A threonine near the end of a helix, followed directly by two histidines in a loop, is the landmark of this site on ribose 5-phosphate isomerase B from Acidobacteriota. A 63-residue minibinder is modelled against it, and a script chooses the substitutions. Every structure described here, like every gain, loss or lack of change, is estimated by computation, not measured.

Target sequence: MALEPGTTLSVPPDALITPAAHDRARERGIEIRRSPHPSREAIALGADHAGFALKERLKAWLIELGYEVRDFGTFDERPVDYPDIAYRVARAVSRGEIARGILLDGAGIGSCIVANKLPGVRAALCYDRATARNSREHNDANVLTLGARSLDEATAREIVLVWLTHHLTEERHRRRVEKIRDIERRHLKDVE

Starting binder sequence: MFKLPKGINPVKDFKKLFGENITEERLEFYKEKFGEGAEEYIKNPDTPDGRAFAVLLADYLSR

Computed backbone of the complex, before any changes:
């Protein structure tokens, strides 16, 4: 649907908006506003076949804790391409539909690479308590990736607990995250 | 130091774990150990993140 002049377009609070997009909105009489953060109760979850079994155990556990889990697949152990799954989760986070995403593949590396291709996503591969805490407190990561071949369920649960319960608090880290956002903003490609 | 009371299920009993009788000393200890954000979960425990923190805390207290 085309937007009419005088219309307000709501975008996620962390949306990256190019100068060209700002200019087009102004030319058409469209006001851009940033919406409140999406619910923190929802988690986007995805895995390829290597991460499937662990994903299903984490899913059940997160539901028990009260999270609303949006499962983007895969849904059985048949081989799938991790970039397709990682893209679905990262897109939901990038669009501001879900605040936090968790991705599992064999090593966690490929899903992290994919997720970081999407605007507004800061994905971090975490393999222990310390990396999970750092990714939140220093980097404000909004997508967690896990290597299912390297993690047992107890360790994965610990990583997830730390990742979900820590957050950015210090101004020096916030300033550096803003530099990450500035770098991304300068290189955004507009596909409008 | 602080120990997990017997029979506490952190998912079911999180209010008993940190909501009703927390002292300022205990709160400051948790903030130092788990970061300044711990206070929000302790003060507003009836959320999924609060339950996640309760599990993390219960594991720490059981060691």
């Amino acid at each position: 649907m085309a937007l009419e002049p005088g219309t307000t377009l709501s975008v996620p609070p962390d949306a990256l908006i190019t100068p060209a997009a700002h200019d087009r909105a102004r030319e058409r009489g469209i006001e851009i506003r940033r919406s409140p953060h999406p619910s923190r109760e929802a988690i986007a979850l995805g895995a390829d076949h290597a991460g499937f079994a662990l994903k299903e155990r984490l899913k059940a556990w997160l539901i028990e804790l009260g999270y609303e889990v949006r499962d983007f697949g895969t849904f059985d152990e048949r081989p799938v391409d991790y970039p397709d799954i990682a893209y679905r989760v990262a897109r939901a986070v990038s669009r501001g539909e879900i605040a936090r995403g968790i991705l599992l593949d064999g090593a966690g590396i490929g899903s992290c690479i994919v997720a970081n291709k999407l605007p507004g996503v800061r994905a971090a591969l975490c393999y222990d308590r310390a990396t999970a805490r750092n990714s939140r407190e220093h980097n404000d990561a909004n997508v967690l990736t896990l290597g299912a071949r390297s993690l047992d369920e107890a360790t994965a649960r610990e990583i997830v607990l730390v990742w979900l319960t820590h957050h950015l608090t210090e101004e020096r880290h916030r300033r550096r995250v803003e530099k990450i956002r500035d770098i991304e903003r300068r290189h955004l490609k507009d596909v409008e | 130091m602080f120990k997990l009371p017997k029979g506490i299920n952190p998912v079911k009993d999180f209010k008993k774990l940190f909501g009703e009788n927390i002292t300022e000393e205990r709160l400051e200890f948790y903030k130092e150990k788990f970061g300044e954000g711990a206070e929000e979960y302790i003060k507003n425990p009836d959320t999924p993140d609060g339950r996640a923190f309760a599990v993390l805390l219960a594991d720490y207290l059981s060691r």

The binder's fourth helix, which includes Pro48 through Leu56, runs across the target from Arg40, Tyr67 and Arg100 to Leu161, Val162 and Thr165. Its second and third helices reach the target's Arg133, Thr165 and His166. Substitutions always refer to the binder, and each round is built on, and compared with, the best design so far.

Round 1 makes Y41T in the third helix, where the tyrosine rests against target Thr165 and hydrogen-bonds to its backbone. The variant outperforms the starting design in silico and is carried forward. Threonine keeps both interactions. The binder's Gly37 now forms backbone hydrogen bonds with target Glu137 and His167, and its Ala38 meets target His166, while its Lys33 loses a backbone bond to target Arg133. The shorter side chain probably lets the helix settle closer while still supplying a hydroxyl.

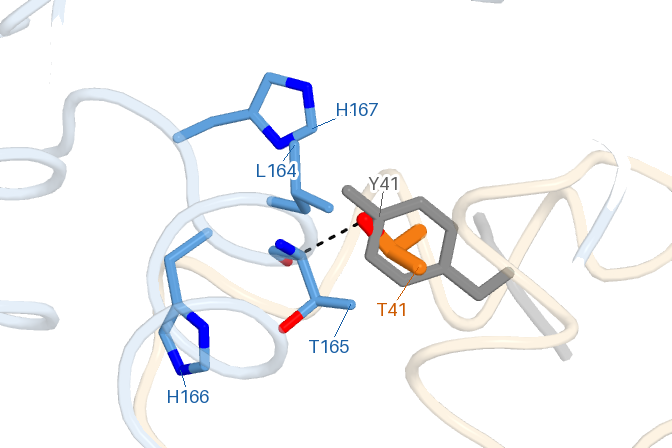
Y41T beside target Thr165, His166 and His167, with the old side chain in gray, the new one in orange and target residues in blue. Here and below, any dashes link polar atoms that lie close in one sampled model; a bond that most other predictions lack is treated as absent in the text.

Round 2 tests L56A in the fourth helix, at a leucine lying against target Leu161 and Val162. Predicted binding is much worse, and the binder can no longer be placed reliably. Alanine is probably too short to cover this hydrophobic patch.

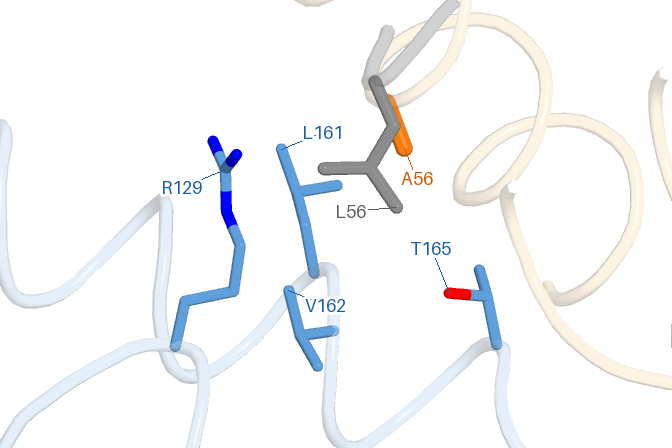
L56A with target Arg129, Leu161, Val162 and Thr165.

Round 3 pairs A38K with E40N in the third helix, where the alanine touches target His166 and the glutamate touches His167. The pair underperforms greatly in silico, with no dependable bound arrangement. Lysine may be too long for the alanine's space, or asparagine may cover the histidine poorly, but their effects cannot be separated.

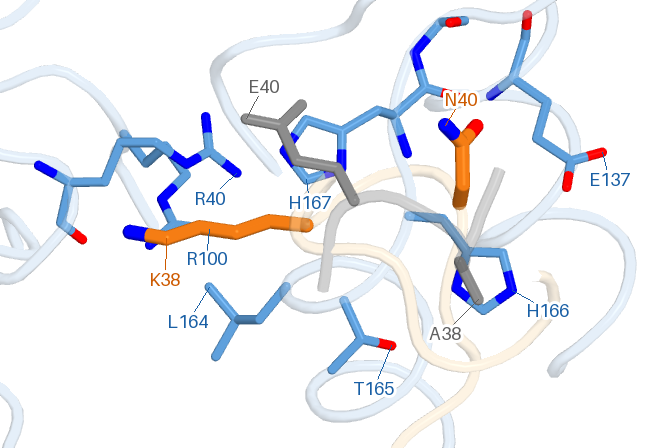
A38K and E40N, laid onto the earlier design's pose, near target His166 and His167.

Round 4 makes L56F, again replacing the leucine that contacts target Leu161 and Val162. This variant is predicted to bind far worse. Phenylalanine keeps those contacts and reaches target Arg129, but binder Arg51 and Val55 lose their packing against target Leu65 and Leu161, respectively. The ring may prop the helix away from the surface. Together with the alanine result, this suggests that the patch needs a hydrophobic side chain of about leucine's size.

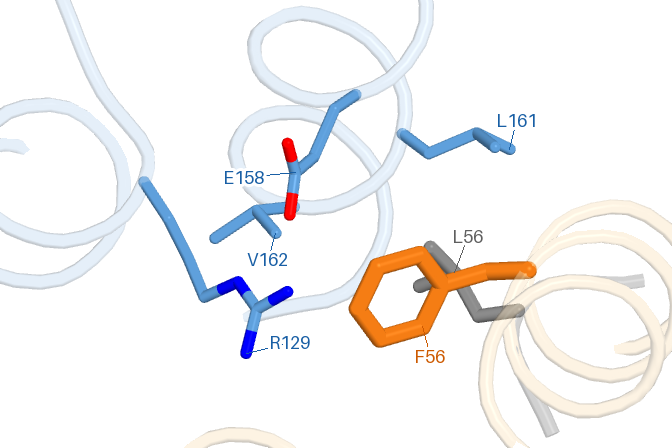
L56F near target Arg129, Leu161 and Val162, with the old binder laid onto the new pose.

Round 5 combines G35Y and F53P. The glycine, in the loop before the third helix, only grazes target Arg133 and Glu137, while the phenylalanine, in the fourth helix, leans on target Thr165. The design underperforms by a wide margin in silico, and its placement is uncertain. Tyrosine could strain the loop, and proline both removes an aromatic contact and tends to disrupt a helix. Either could be responsible.

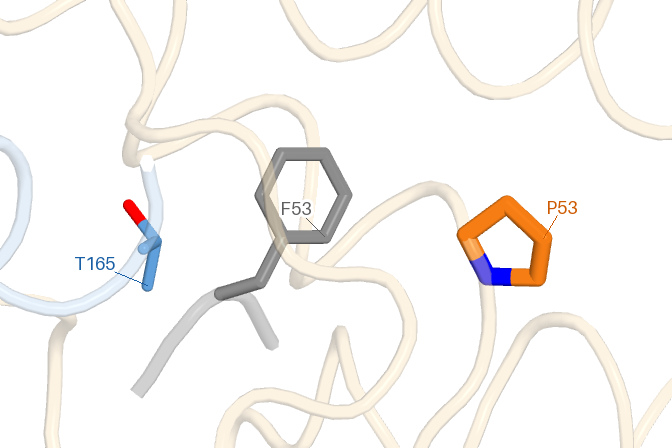
F53P, laid onto the earlier design's pose, beside target Thr165.

Round 6 introduces A38L and R51N. The alanine contacts target His166, and the fourth-helix arginine lies along target Leu65 and hydrogen-bonds to its backbone. Predicted binding falls steeply, leaving no trustworthy model of the complex. Leucine may crowd the histidine, and asparagine may lack the reach to replace arginine, though neither is tested alone.

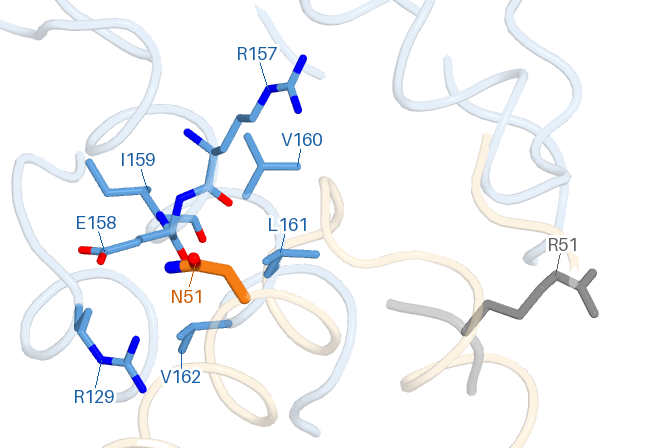
R51N, laid onto the earlier design's pose, with target residues Arg157 through Val162.

Round 7 makes E40M and R63K. The glutamate touches target His167, and the binder's terminal arginine sits near the like-charged target Arg129. The variant is predicted to bind better and becomes the best design so far. Methionine maintains the His167 contact, while the lysine has no persistent contact with the target. A flexible nonpolar chain may suit the histidine ring, and repulsion from Arg129 may be eased, but the gain can be assigned only to the pair.

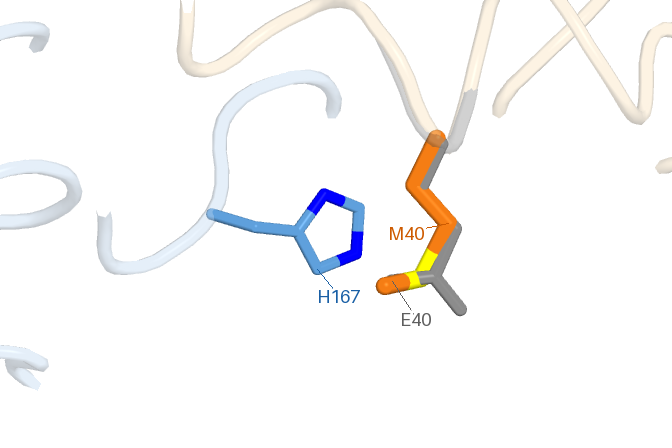
E40M beside target His167.

Round 8 tests D49W near the start of the fourth helix. The aspartate forms salt bridges with target Arg40 and Arg100 and hydrogen-bonds to target Tyr67, partly through backbone. In silico, the variant underperforms severely and finds no well-defined position on the target. A bulky, neutral indole cannot pair with the arginines, so lost charge complementarity and crowding are both plausible causes.

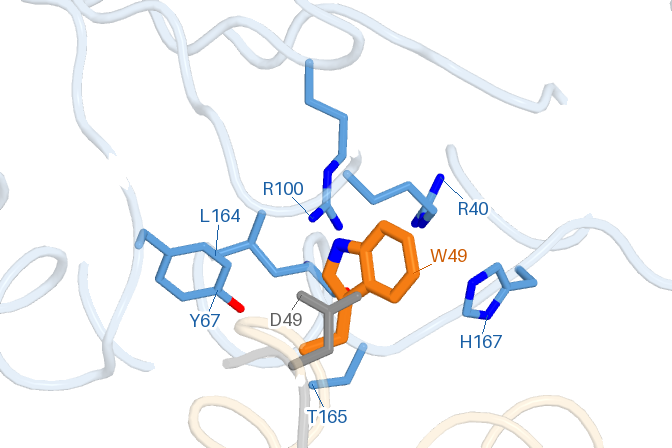
D49W, laid onto the earlier design's pose, among target Arg40, Tyr67 and Arg100.

Round 9 brings together A38P and T41I. The alanine meets target His166, and the threonine both touches target Thr165 and bonds to its backbone. The result is much worse predicted binding. Both new side chains retain the packing, but isoleucine has no hydroxyl and the hydrogen bond disappears. Binder Gly37 also loses its bonds to target Glu137 and His167, although binder Phe34 gains a backbone bond to target Arg133. The missing hydroxyl, the proline or both may unseat the third helix.

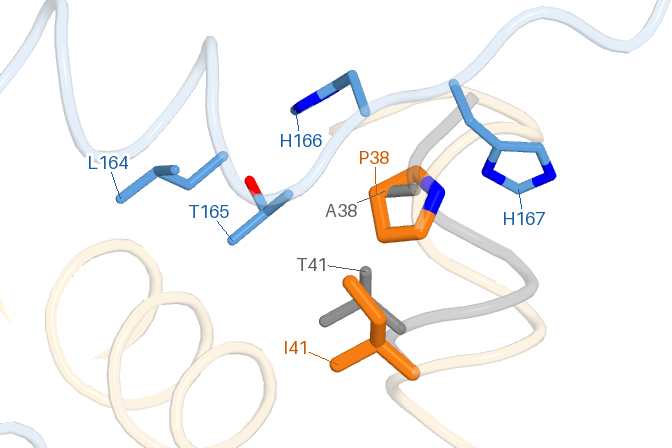
T41I and A38P beside target Thr165, His166 and His167.

Round 10 makes G37E and A52I. The third-helix glycine bonds through its backbone to target Glu137 and His167, and the fourth-helix alanine lightly brushes target Leu65, Tyr67, Leu161 and Thr165. The pair is predicted to bind far worse, and no convincing complex emerges. Glutamate would bring bulk and negative charge close to Glu137, while isoleucine may overfill the space beneath the fourth helix. Their contributions are unresolved.

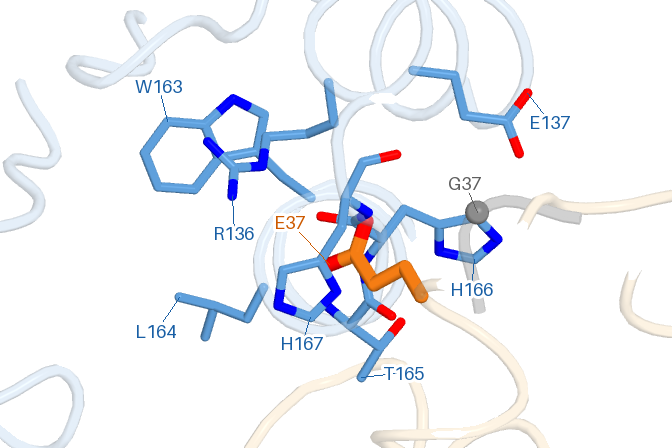
G37E, laid onto the earlier design's pose, near target Glu137, His166 and His167.

Round 11 tests F34Y in the second helix, at a residue with a backbone hydrogen bond to target His166. The variant underperforms heavily in silico. That bond survives, and the tyrosine adds contact with target Arg129, so the contacts do not explain the loss. One possibility is that the added hydroxyl is buried without a good partner.

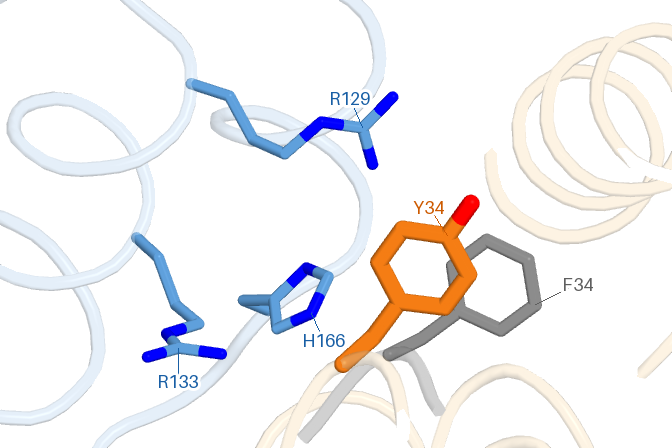
F34Y with target Arg129, Arg133 and His166.

Round 12 makes V55T in the fourth helix, where the valine sits against target Leu161. Predicted binding is worse, though the drop is not a large one. Threonine has nearly the same shape and preserves the contact. The cost probably comes from presenting a hydroxyl, in place of a methyl group, to a nonpolar surface.

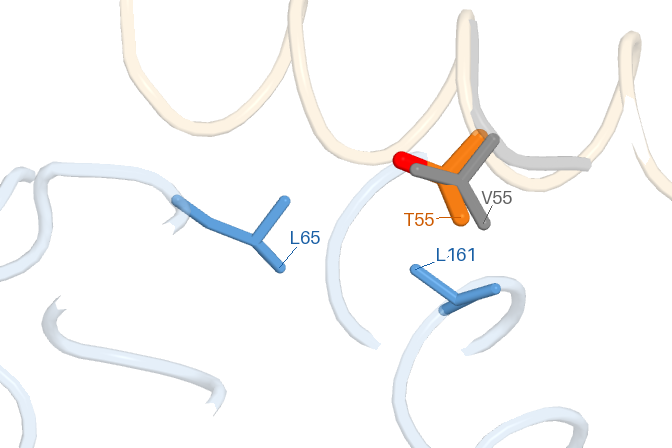
V55T near target Leu65 and Leu161.

Round 13 combines P48R and R51E. The proline nestles against target Glu41, Gly66 and Tyr67, with a backbone hydrogen bond to the tyrosine, and the arginine touches and bonds to target Leu65. The design underperforms sharply in silico, and its binding mode is undetermined. A long arginine may fit the proline's niche poorly, and glutamate cannot donate a hydrogen bond to a backbone carbonyl. Either change could account for the result.

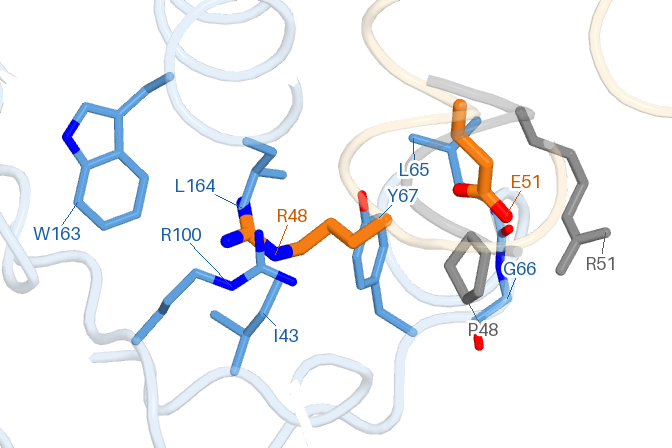
P48R and R51E, laid onto the earlier design's pose, near target Leu65, Gly66 and Tyr67.

Round 14 tests G35A, at the loop glycine that skims target Arg133 and Glu137. The variant is predicted to bind much worse and cannot be positioned with any certainty. Such light contacts hardly explain this. The loop may need a backbone conformation accessible mainly to glycine, which would also fit the outcome with tyrosine in round 5.

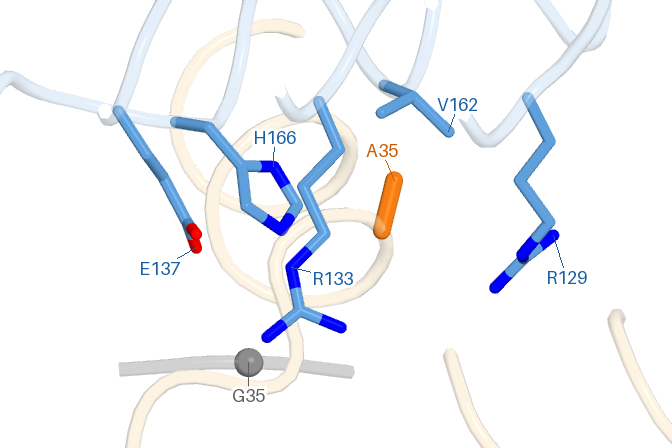
G35A, laid onto the earlier design's pose, near target Arg133, Glu137 and His166.

Round 15 pairs A38Q, at the alanine against target His166, with P48D, at the proline against target Glu41, Gly66 and Tyr67. Predicted binding is again far worse, without a credible bound model. Glutamine may be too large, and aspartate would place a negative charge near target Glu41, but the pairing hides which matters more.

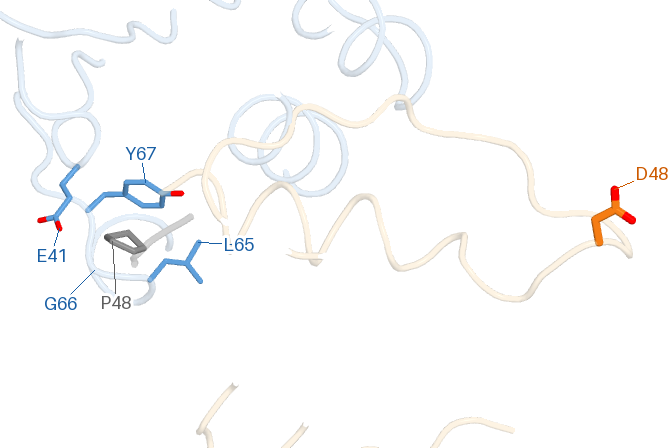
P48D, laid onto the earlier design's pose, beside target Glu41, Gly66 and Tyr67.

Round 16 makes E36S and L56F. The third-helix glutamate has only marginal contact with target Arg133, Glu137 and Thr169, and the leucine covers target Leu161 and Val162. This combination greatly underperforms in silico. Serine stays just within reach of Glu137 and Thr169. Phenylalanine again adds contact with target Arg129 while binder Val55 loses its hold on Leu161. Since L56F alone produced a large loss in round 4, it is probably sufficient here, and the serine's effect is unclear.

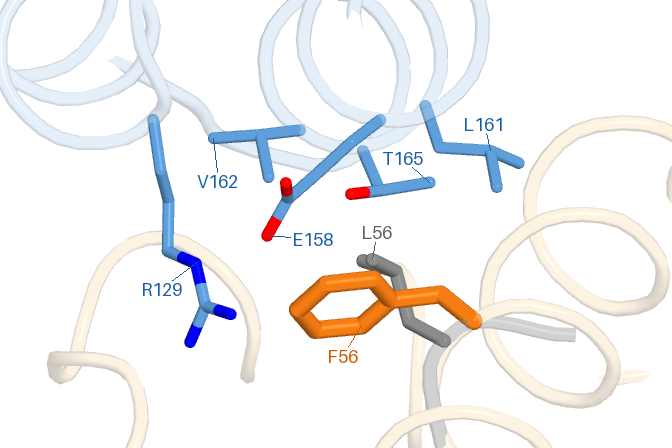
L56F with target Arg129, Leu161, Val162 and Thr165.

Round 17 introduces F34Q and P48F. The phenylalanine has a backbone bond to target His166, and the proline fits against target Glu41, Gly66 and Tyr67. The variant is predicted to bind much worse, and the modelling does not settle on a complex. Glutamine gives up a hydrophobic ring that may support the binder's fold, while an aromatic ring may be too large for the proline's place. Neither explanation is isolated.

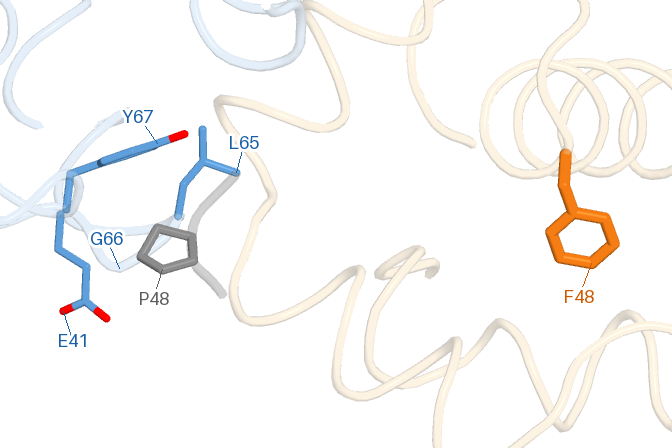
P48F, laid onto the earlier design's pose, beside target Glu41, Gly66 and Tyr67.

Round 18 tests G37N, at the glycine whose backbone bonds to target Glu137 and His167. In silico, it underperforms by a large margin. Asparagine touches target His166 and His167 and hydrogen-bonds to the His167 backbone, but the glycine's original bonds are gone. Binder Ala38 also parts from His166, and binder Thr41 loses both its packing and its bond with target Thr165. A side chain here seems to hold the third helix away, consistent with the glutamate variant of round 10.

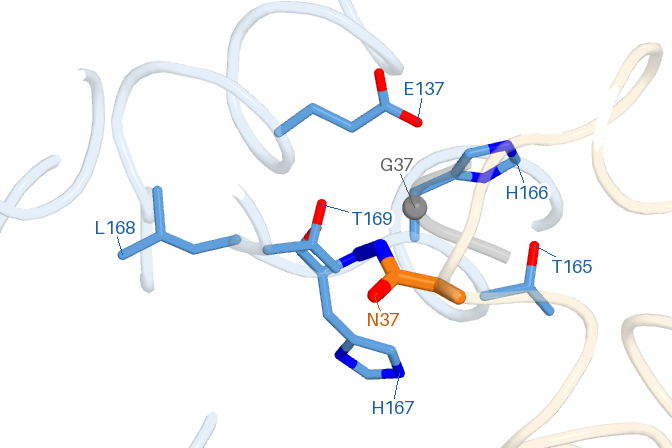
G37N near target Glu137, Thr165, His166 and His167.

The best design overall is that of round 7, carrying Y41T, E40M and R63K. It is predicted to bind far better than the starting design, and its interface is modelled with confidence.

Final binder sequence: MFKLPKGINPVKDFKKLFGENITEERLEFYKEKFGEGAEMTIKNPDTPDGRAFAVLLADYLSK

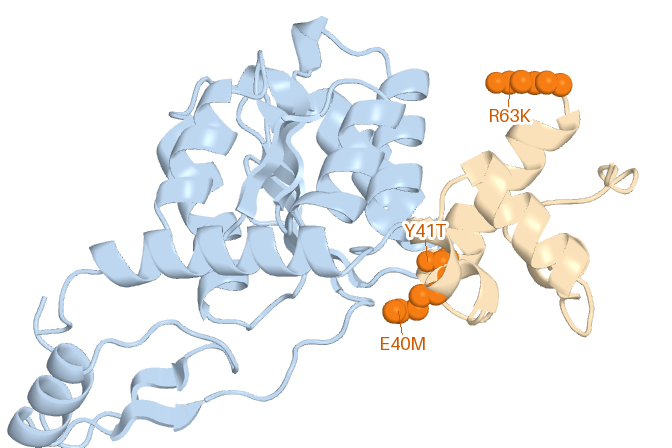
The whole final complex, with the target in pale blue, the binder in pale orange and the side chains that differ from the start as orange spheres.

Against this target, the predictions favor a binder that approaches Thr165, His166 and His167 closely. On the binder, that means glycine at 37 for backbone bonding, a small hydrogen-bonding threonine at 41, phenylalanine over tyrosine at 34, and glycine in the loop at 35. Methionine at 40 and lysine at 63 are favored together. Along the fourth helix, the predictions favor aspartate at 49 for the target's Arg40, Arg100 and Tyr67, and aliphatic side chains, valine at 55 and leucine at 56, for its Leu161 and Val162 patch. The binder's Ala38, Pro48, Arg51 and Phe53 also carry the interface and appear worth keeping, although they were changed only in pairs. The changes to avoid are side chains in place of those glycines, loss of the acid at 49, polarity at 55, and either a much smaller or an aromatic residue at 56.